Scientist: The target is the copper chaperone PCu(A)C from Betaproteobacteria: MNLGSVACALLLGAAASAWAGSGDVLANNPWLRESVPGQDTASLQMNLTSIRPARLVAVSSPLSAAVKIQRLYPERGKVKAREVDSLRLPKRYTVVFGDKDFALMLVGLKKQLNAGDRVPVSLTVEFSDKRTLKLDIEAEVKPLDLSYKHYRGREVQDHR

The starting minibinder is: HDDDEDEDDLERELENLLREMAKNPDNPSPVIKRLQKFFRRIRESGDFFEAQFLQRRAAPLYRELKREREQ

A model of the two together, with the target as the first chain:
């Protein structure tokens, strides 16, 4: 009995399931945080794994003017971001976007991101033999898990 | 000490902008440019993670400020 294909068109682990790309590249759990009017950037959270040596050479979304591939680096006690043209995907190594080393930044957002929205994202991956693969995925816009009970410039402890 | 006051000032500035936007949720346009400039400034002049922290807290804070005005 296959629960994934038959029983739950509505509850099919869509909330929990990893989205896989082509057989050589796996894009796992793409998501974004909600935004307010005036917030024209968003950081795409995602894990990306290639089973073959490759490079991420482009990212795009119809909901933004561009998506920047960024490396994070320390500079004088702060962390800064630098845009790069491409990013190496080492063989079988999971690259984590939205962590301490790398970011994918949607810039020029065309609409406010509301919790529950699904944002189309396209990835272009180039392998060492120069073949390219385009993956179309959807990022889920999630509400922040943080509860903000008192905002007066003070940090509020959330017991969740 | 050099940055503690600046961080509190940034959080207060964000709250003030969002409170002003919450006053006129049907016509937020006057505040939108000021928020865009604020977010750009913290991204360009500050620490990447501190800027991300402020930006990700904006939506829940705005929701709370709108809720307060609805009684």
């Amino acid at each position: 009995m296959n629960l994934g294909s038959v029983a739950c068109a509505l509850l099919l682990g869509a909330a929990a399931s990893a989205w896989a790309g082509s057989g050589d590249v796996l894009a796992n759990n793409p998501w974004l945080r909600e935004s307010v009017p005036g917030q024209d950037t968003a950081s795409l959270q995602m894990n990306l794994t290639s089973i073959r040596p490759a490079r991420l050479v482009a990212v795009s979304s119809p909901l933004s003017a561009a998506v920047k591939i960024q490396r994070l680096y320390p500079e004088r006690g702060k962390v800064k971001a630098r845009e790069v043209d491409s990013l190496r995907l080492p063989k079988r190594y999971t690259v984590v976007f939205g962590d301490k080393d790398f970011a994918l930044m949607l810039v020029g957002l065309k609409k406010q991101l509301n919790a529950g929205d699904r944002v189309p994202v396209s990835l272009t991956v180039e392998f060492s033999d120069k073949r390219t693969l385009k993956l179309d995925i959807e990022a889920e816009v999630k509400p922040l898990d943080l509860s903000y009970k008192h905002y007066r410039g003070r940090e509020v402890q959330d017991h969740r | 000490h050099d940055d503690d006051e600046d961080e509190d000032d940034l959080e207060r500035e964000l709250e003030n902008l969002l409170r002003e936007m919450a006053k006129n949720p049907d016509n937020p346009s006057p505040v939108i440019k000021r928020l865009q400039k604020f977010f750009r400034r913290i991204r360009e002049s500050g620490d990447f993670f501190e800027a991300q922290f402020l930006q990700r807290r904006a939506a829940p804070l705005y929701r709370e400020l709108k809720r307060e005005r609805e009684q």

Colleague: All structures and outcomes here are computed, and none has been confirmed by experiment.

Scientist: What does F49S do in the binder's third helix?

Colleague: Predicted binding is stronger, so this becomes the parent sequence. Phenylalanine touches target L72, V79, D99 and K100, while serine keeps only V79. Binder F48 gains target D99 and A103, suggesting that a smaller neighbor lets its ring settle in.

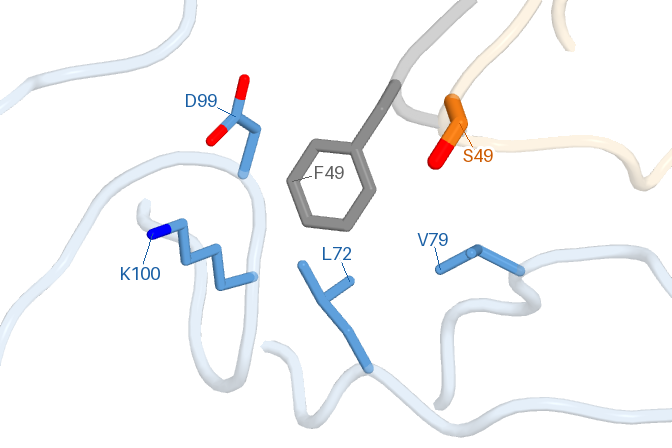
F49S beside target L72, V79, D99 and K100, with the old side chain gray, the new one orange and target residues blue. Here and below, any dashes link polar atoms that lie close in one sampled model; the description keeps to bonds found in a majority of the models.

Scientist: How about F48Y with A59E?

Colleague: That mutant is far inferior by the score. Tyrosine keeps most of the ring's contacts and hydrogen-bonds to target S43. The new glutamate sits near target E34, where like charges may repel.

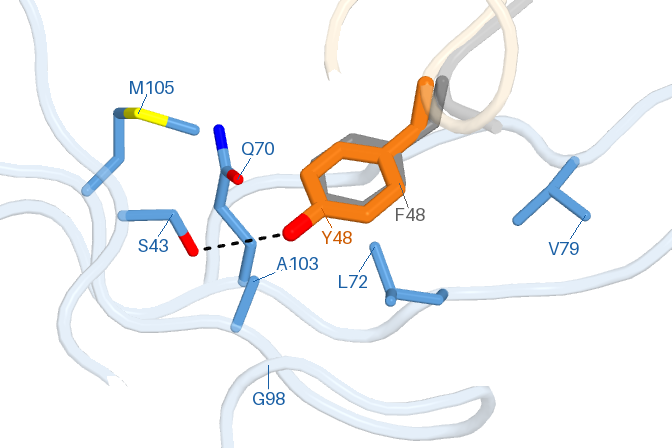
F48Y with target S43, L72, V79 and M105.

Scientist: And F48Y alone?

Colleague: It scores about level, so the parent sequence stays. Tyrosine still rests against target L72, V79, A103 and M105. That points to A59E, alone or in combination, as the previous mutant's problem.

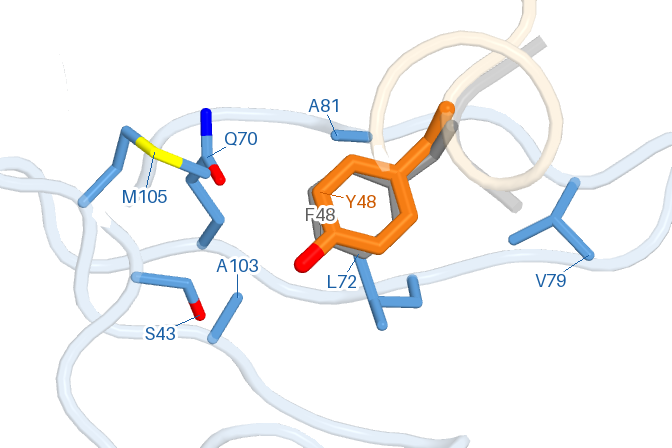
F48Y among target L72, V79, A81, A103 and M105.

Scientist: What about Q36R, A51L, F53Q and A59V together?

Colleague: This mutant is superior by the score and becomes the parent sequence. The pose shifts. In helix 2, R36 goes beyond glutamine's packing on target G38, hydrogen-bonding to the backbone of G38 and L109 and touching D40. In helix 3, L51 newly reaches target M105, V59 adds target V36 and L144, and position 53 still has no steady contact. Fuller hydrophobic packing may help, but no swap earns individual credit.

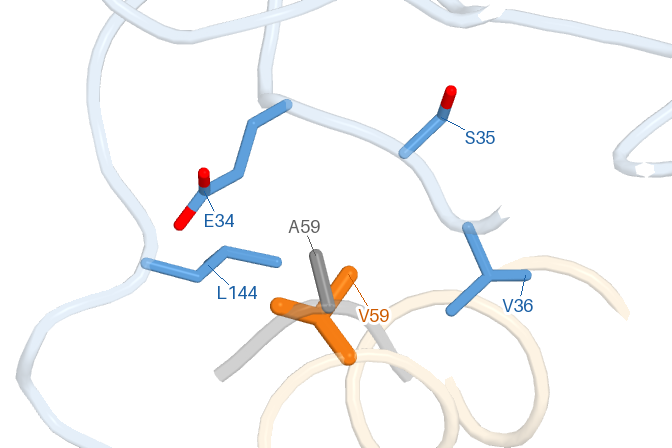
A59V against target E34, S35, V36 and L144.

Scientist: What happens with D2P and D8R, early in helix 1?

Colleague: Predicted binding is essentially unchanged. Neither position touches the target steadily, before or after.

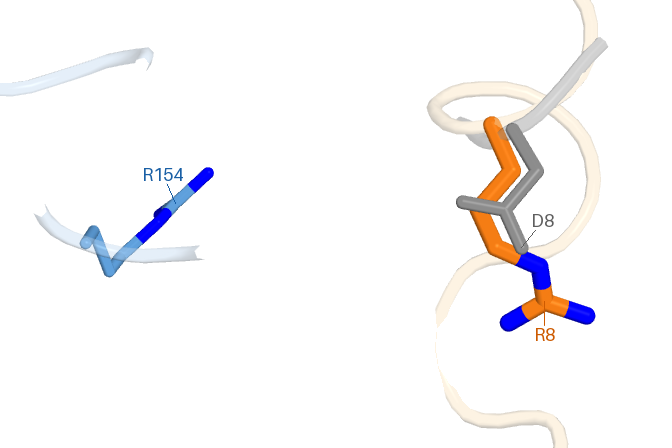
D8R shown with target R154.

Scientist: And L35I in helix 2?

Colleague: It's about even by the score. Isoleucine, the same size as leucine, covers target G38 too.

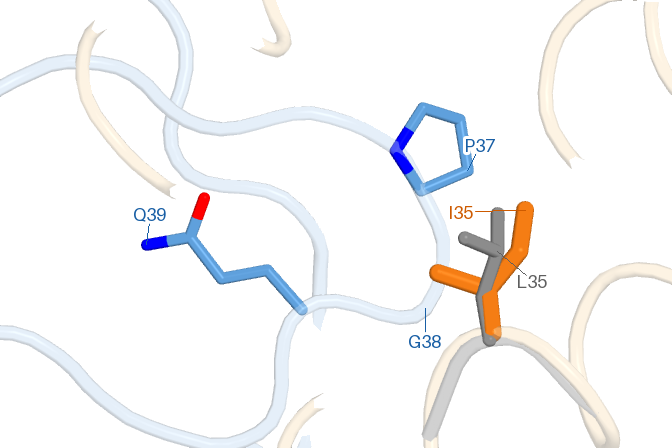
L35I beside target P37, G38 and Q39.

Scientist: Suppose we take L35N with R36K.

Colleague: Predicted binding is far weaker, and the binder can't be placed reliably, so the new contacts are unknown. Asparagine removes a hydrophobic cover from target G38, and lysine offers fewer hydrogen bonds than arginine. Either could matter.

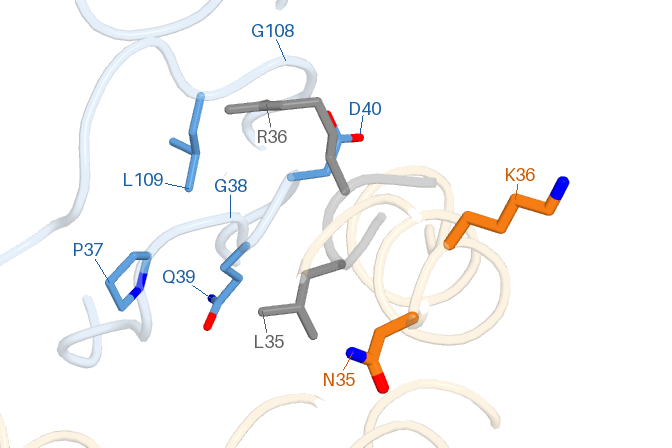
R36K and L35N laid onto the earlier pose, near target G38, D40 and L109.

Scientist: What do R36F, F39I, Q55N and L61M give?

Colleague: A far inferior mutant by the score. The pose moves, and F36 loses arginine's hydrogen bond to target L109. I39 touches target D40 instead of V36 and Q39, N55 keeps glutamine's contacts, and M61 only grazes target Y151. The helix 2 swaps look the likelier cause.

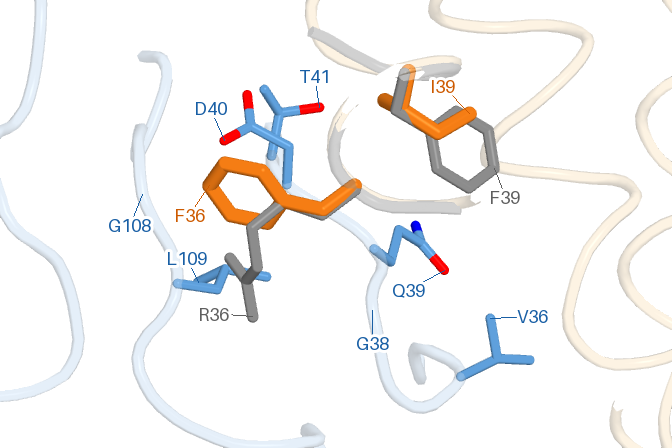
R36F and F39I with target V36, Q39, D40 and L109.

Scientist: How does D8E with Q52L fare?

Colleague: About the same as the parent sequence, which stays. E8 remains off the interface. In helix 3, L52 trades glancing contacts with target S43 and M105 for D99, a charged partner with little to offer leucine.

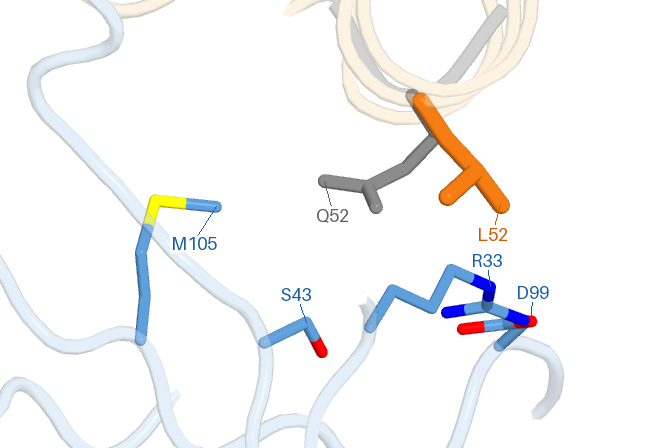
Q52L near target S43, D99 and M105.

Scientist: And R43A, A58I, V59S and L61V?

Colleague: Predicted binding is much weaker. In a shifted pose, A43 gives up arginine's salt bridge to target D40 and its packing on T41, M105 and V107. I58 barely reaches target V36, S59 loses target E34, S35 and V36, and V61 has no steady contact. Lost packing at several sites probably adds up.

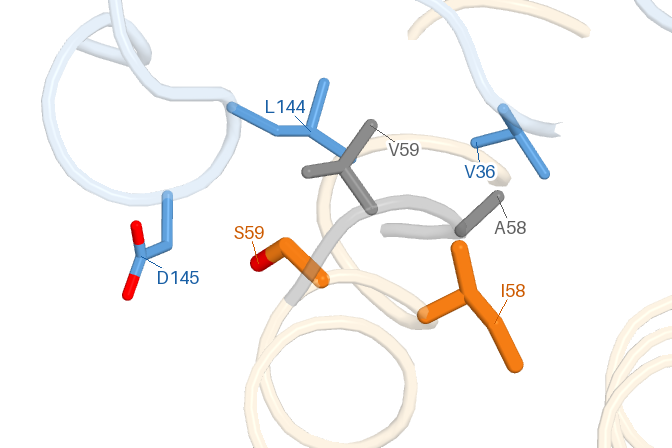
V59S and A58I near target V36, L144 and D145, with the old binder laid onto the new pose.

Scientist: What about M21L with R43E?

Colleague: The pair is superior by the score and carries forward as the parent sequence. L21, in helix 1, lies on target P37 as methionine does. E43, in helix 2, keeps target T41 and V107 but switches its salt bridge from D40 to K68. Binder E7 also pairs with target K78. These charge pairs may explain the gain, though neither swap is isolated.

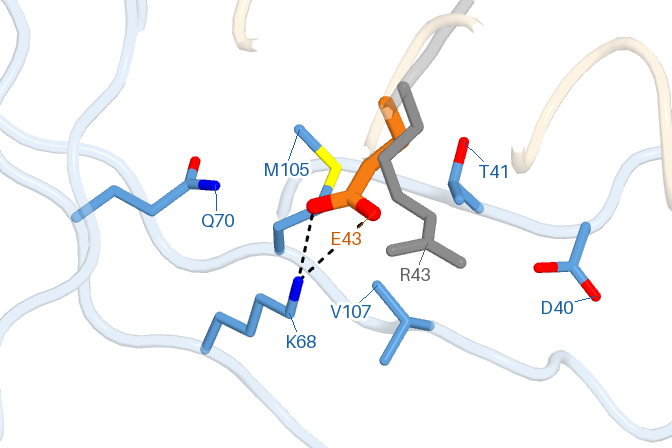
R43E among target D40, T41, K68 and V107.

Scientist: What does A58K do in helix 3?

Colleague: It makes predicted binding far weaker. Alanine sits against target V36, while lysine finds no steady partner, and binder Q55 loses its hydrogen bond to target T41. A long, charged side chain seems a poor fit for this hydrophobic spot.

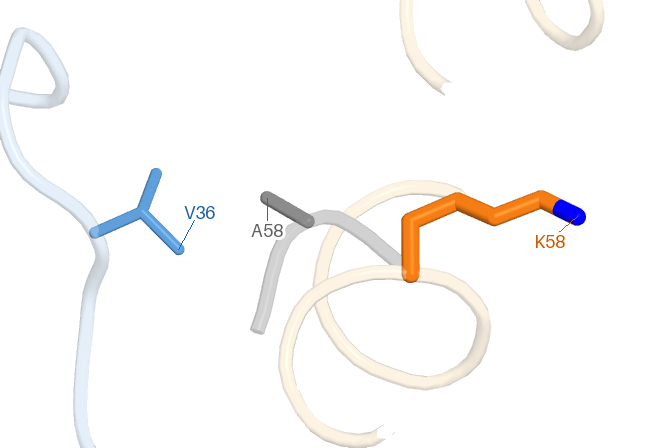
A58K beside target V36.

Scientist: How about E7K, F48M, S49T and R57D?

Colleague: By the score, that mutant is far inferior. K7 forfeits the salt bridge to target K78, and M48 loses the ring's contacts with target L72, D99 and A103. T49 keeps only part of serine's hold on target V79. D57 gains a salt bridge to target K149, apparently too little to compensate.

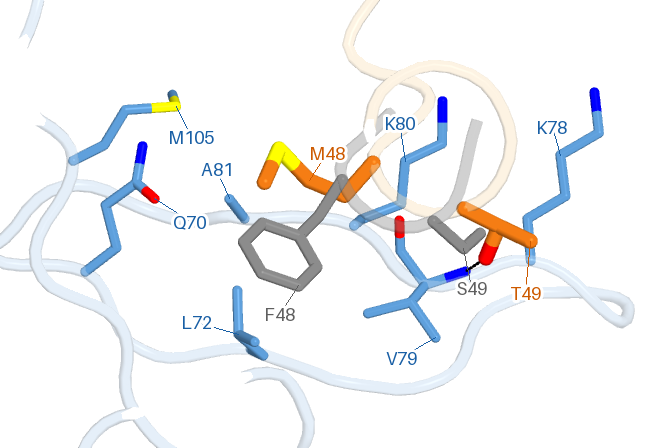
F48M and S49T with target L72, V79, A81 and M105.

Scientist: And F48Y with R56E?

Colleague: Predicted binding hardly moves, and the parent sequence stays. Y48 hydrogen-bonds to target S43, and E56 turns a like-charge encounter with target R33 into a salt bridge. Both look helpful, so the contacts don't explain the tie.

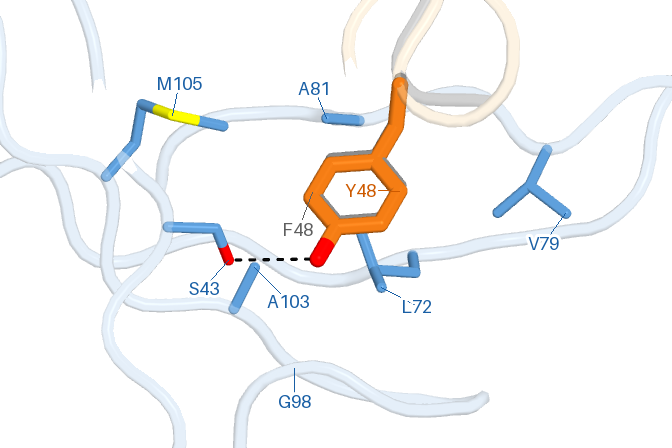
F48Y with target S43, L72, V79 and M105.

Scientist: What comes of L35F?

Colleague: Weaker predicted binding. Phenylalanine touches target G38 just as leucine does, so the contacts give no clear reason. Since isoleucine is tolerated, the ring may be too bulky.

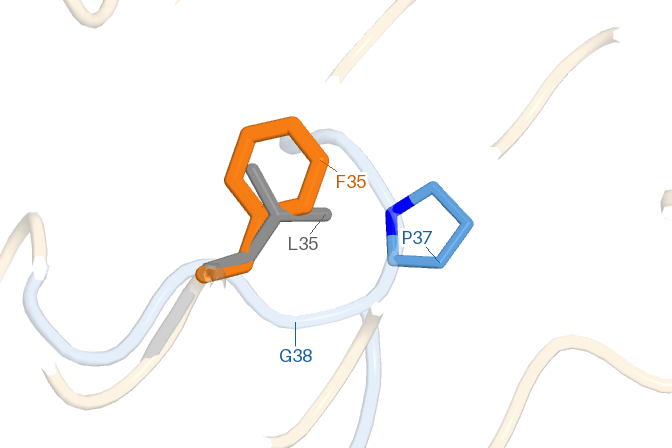
L35F beside target P37 and G38.

Scientist: What about L18V, F48Y, S49E and Q55E?

Colleague: They roughly tie with the parent sequence, which stays. V18, in helix 1, loses target V36, while Y48 adds a hydrogen bond to target S43. E49 preserves the backbone bonds to target V79, and E55 keeps target T41 and adds a salt bridge to R33. Gains and losses may cancel.

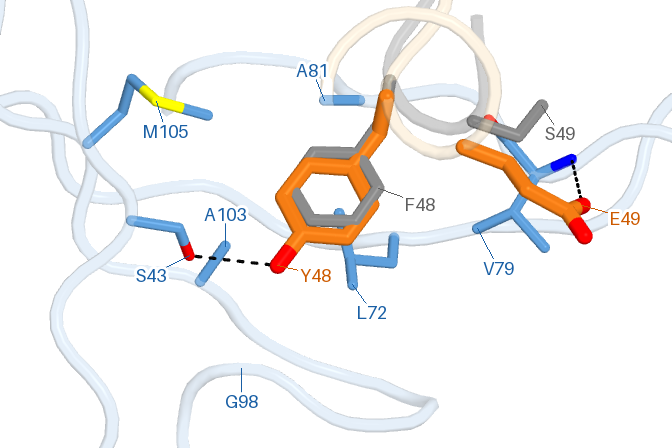
F48Y and S49E near target S43, L72, V79 and M105.

Scientist: And I32L, Q55F, R56Y and A58M?

Colleague: The result is far inferior by the score. L32 still touches target P37, but F55 can't hydrogen-bond to target T41, and Y56 leaves target R33 for Y151. M58 adds target Q39 to V36, while binder F48 loses target K80 and A81. The added bulk may unseat helix 3.

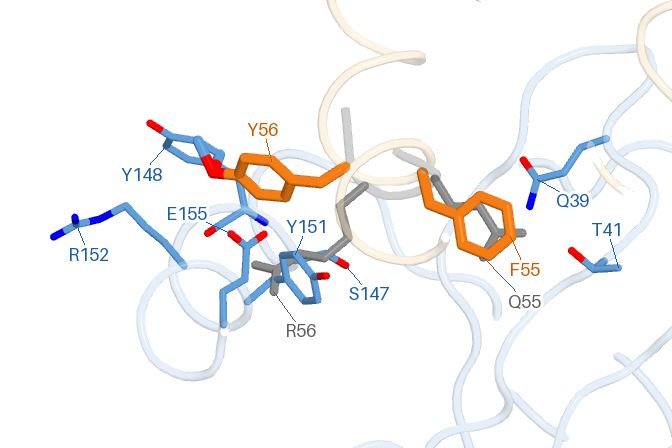
R56Y and Q55F with target Q39, T41 and Y151.

Scientist: How do A58Q and P60A do?

Colleague: Predicted binding is weaker. Q58 keeps target V36 and hydrogen-bonds to the backbone of P37, but binder L18, L21 and F39 lose contacts with that loop, perhaps through crowding. A60 also drops proline's faint touch on target L144 and L146.

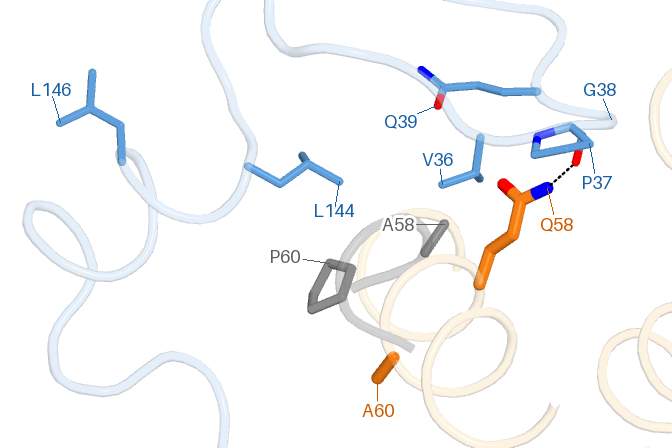
A58Q and P60A near target V36, P37, L144 and L146.

Scientist: What about R40N in helix 2?

Colleague: It's inferior by the score. Arginine forms a salt bridge with target D40, which the shorter, neutral asparagine hardly reaches. Losing that pair is the likely cost.

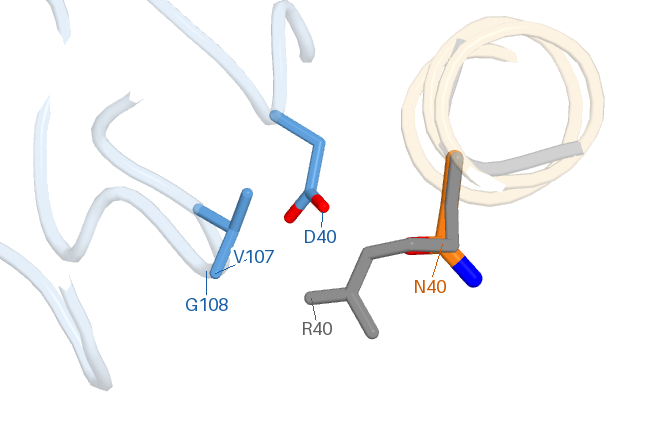
R40N beside target D40, V107 and G108.

Scientist: Which design is best overall?

Colleague: The one carrying M21L, Q36R, R43E, F49S, A51L, F53Q and A59V. Its predicted binding is far stronger than the starting design's, and its modelled interface is confident: HDDDEDEDDLERELENLLRELAKNPDNPSPVIKRLRKFFRRIEESGDFSELQQLQRRAVPLYRELKREREQ

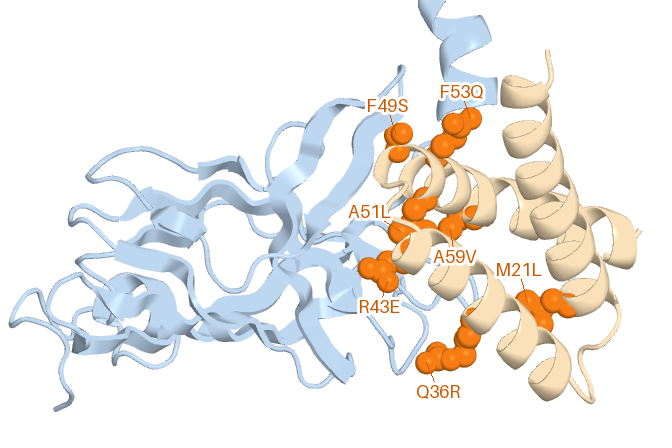
The final complex, with the target pale blue, the binder pale orange and side chains that differ from the start as orange spheres.

Scientist: So what does this target want from a binder?

Colleague: The predictions favor an aromatic ring at binder position 48, phenylalanine or tyrosine, against target L72, V79 and M105, with leucine nearby at 51. Position 49 does better with serine than phenylalanine, tolerates glutamate in combination, and bonds to the backbone of target V79.

Along the target's loop from E34 to D40, they favor leucine or isoleucine at binder 35, alanine at 58 and valine at 59, with hydrophobic side chains at 21 and 32 covering target P37. Binder arginines at 36 and 40 pair with target D40, glutamates at 7 and 43 meet target K78 and K68, and a polar residue at 55 bonds to target T41.

They argue against a ring at binder 35, losing arginine at 40, lysine and probably other large residues at 58, and probably a negative charge at 59, next to target E34.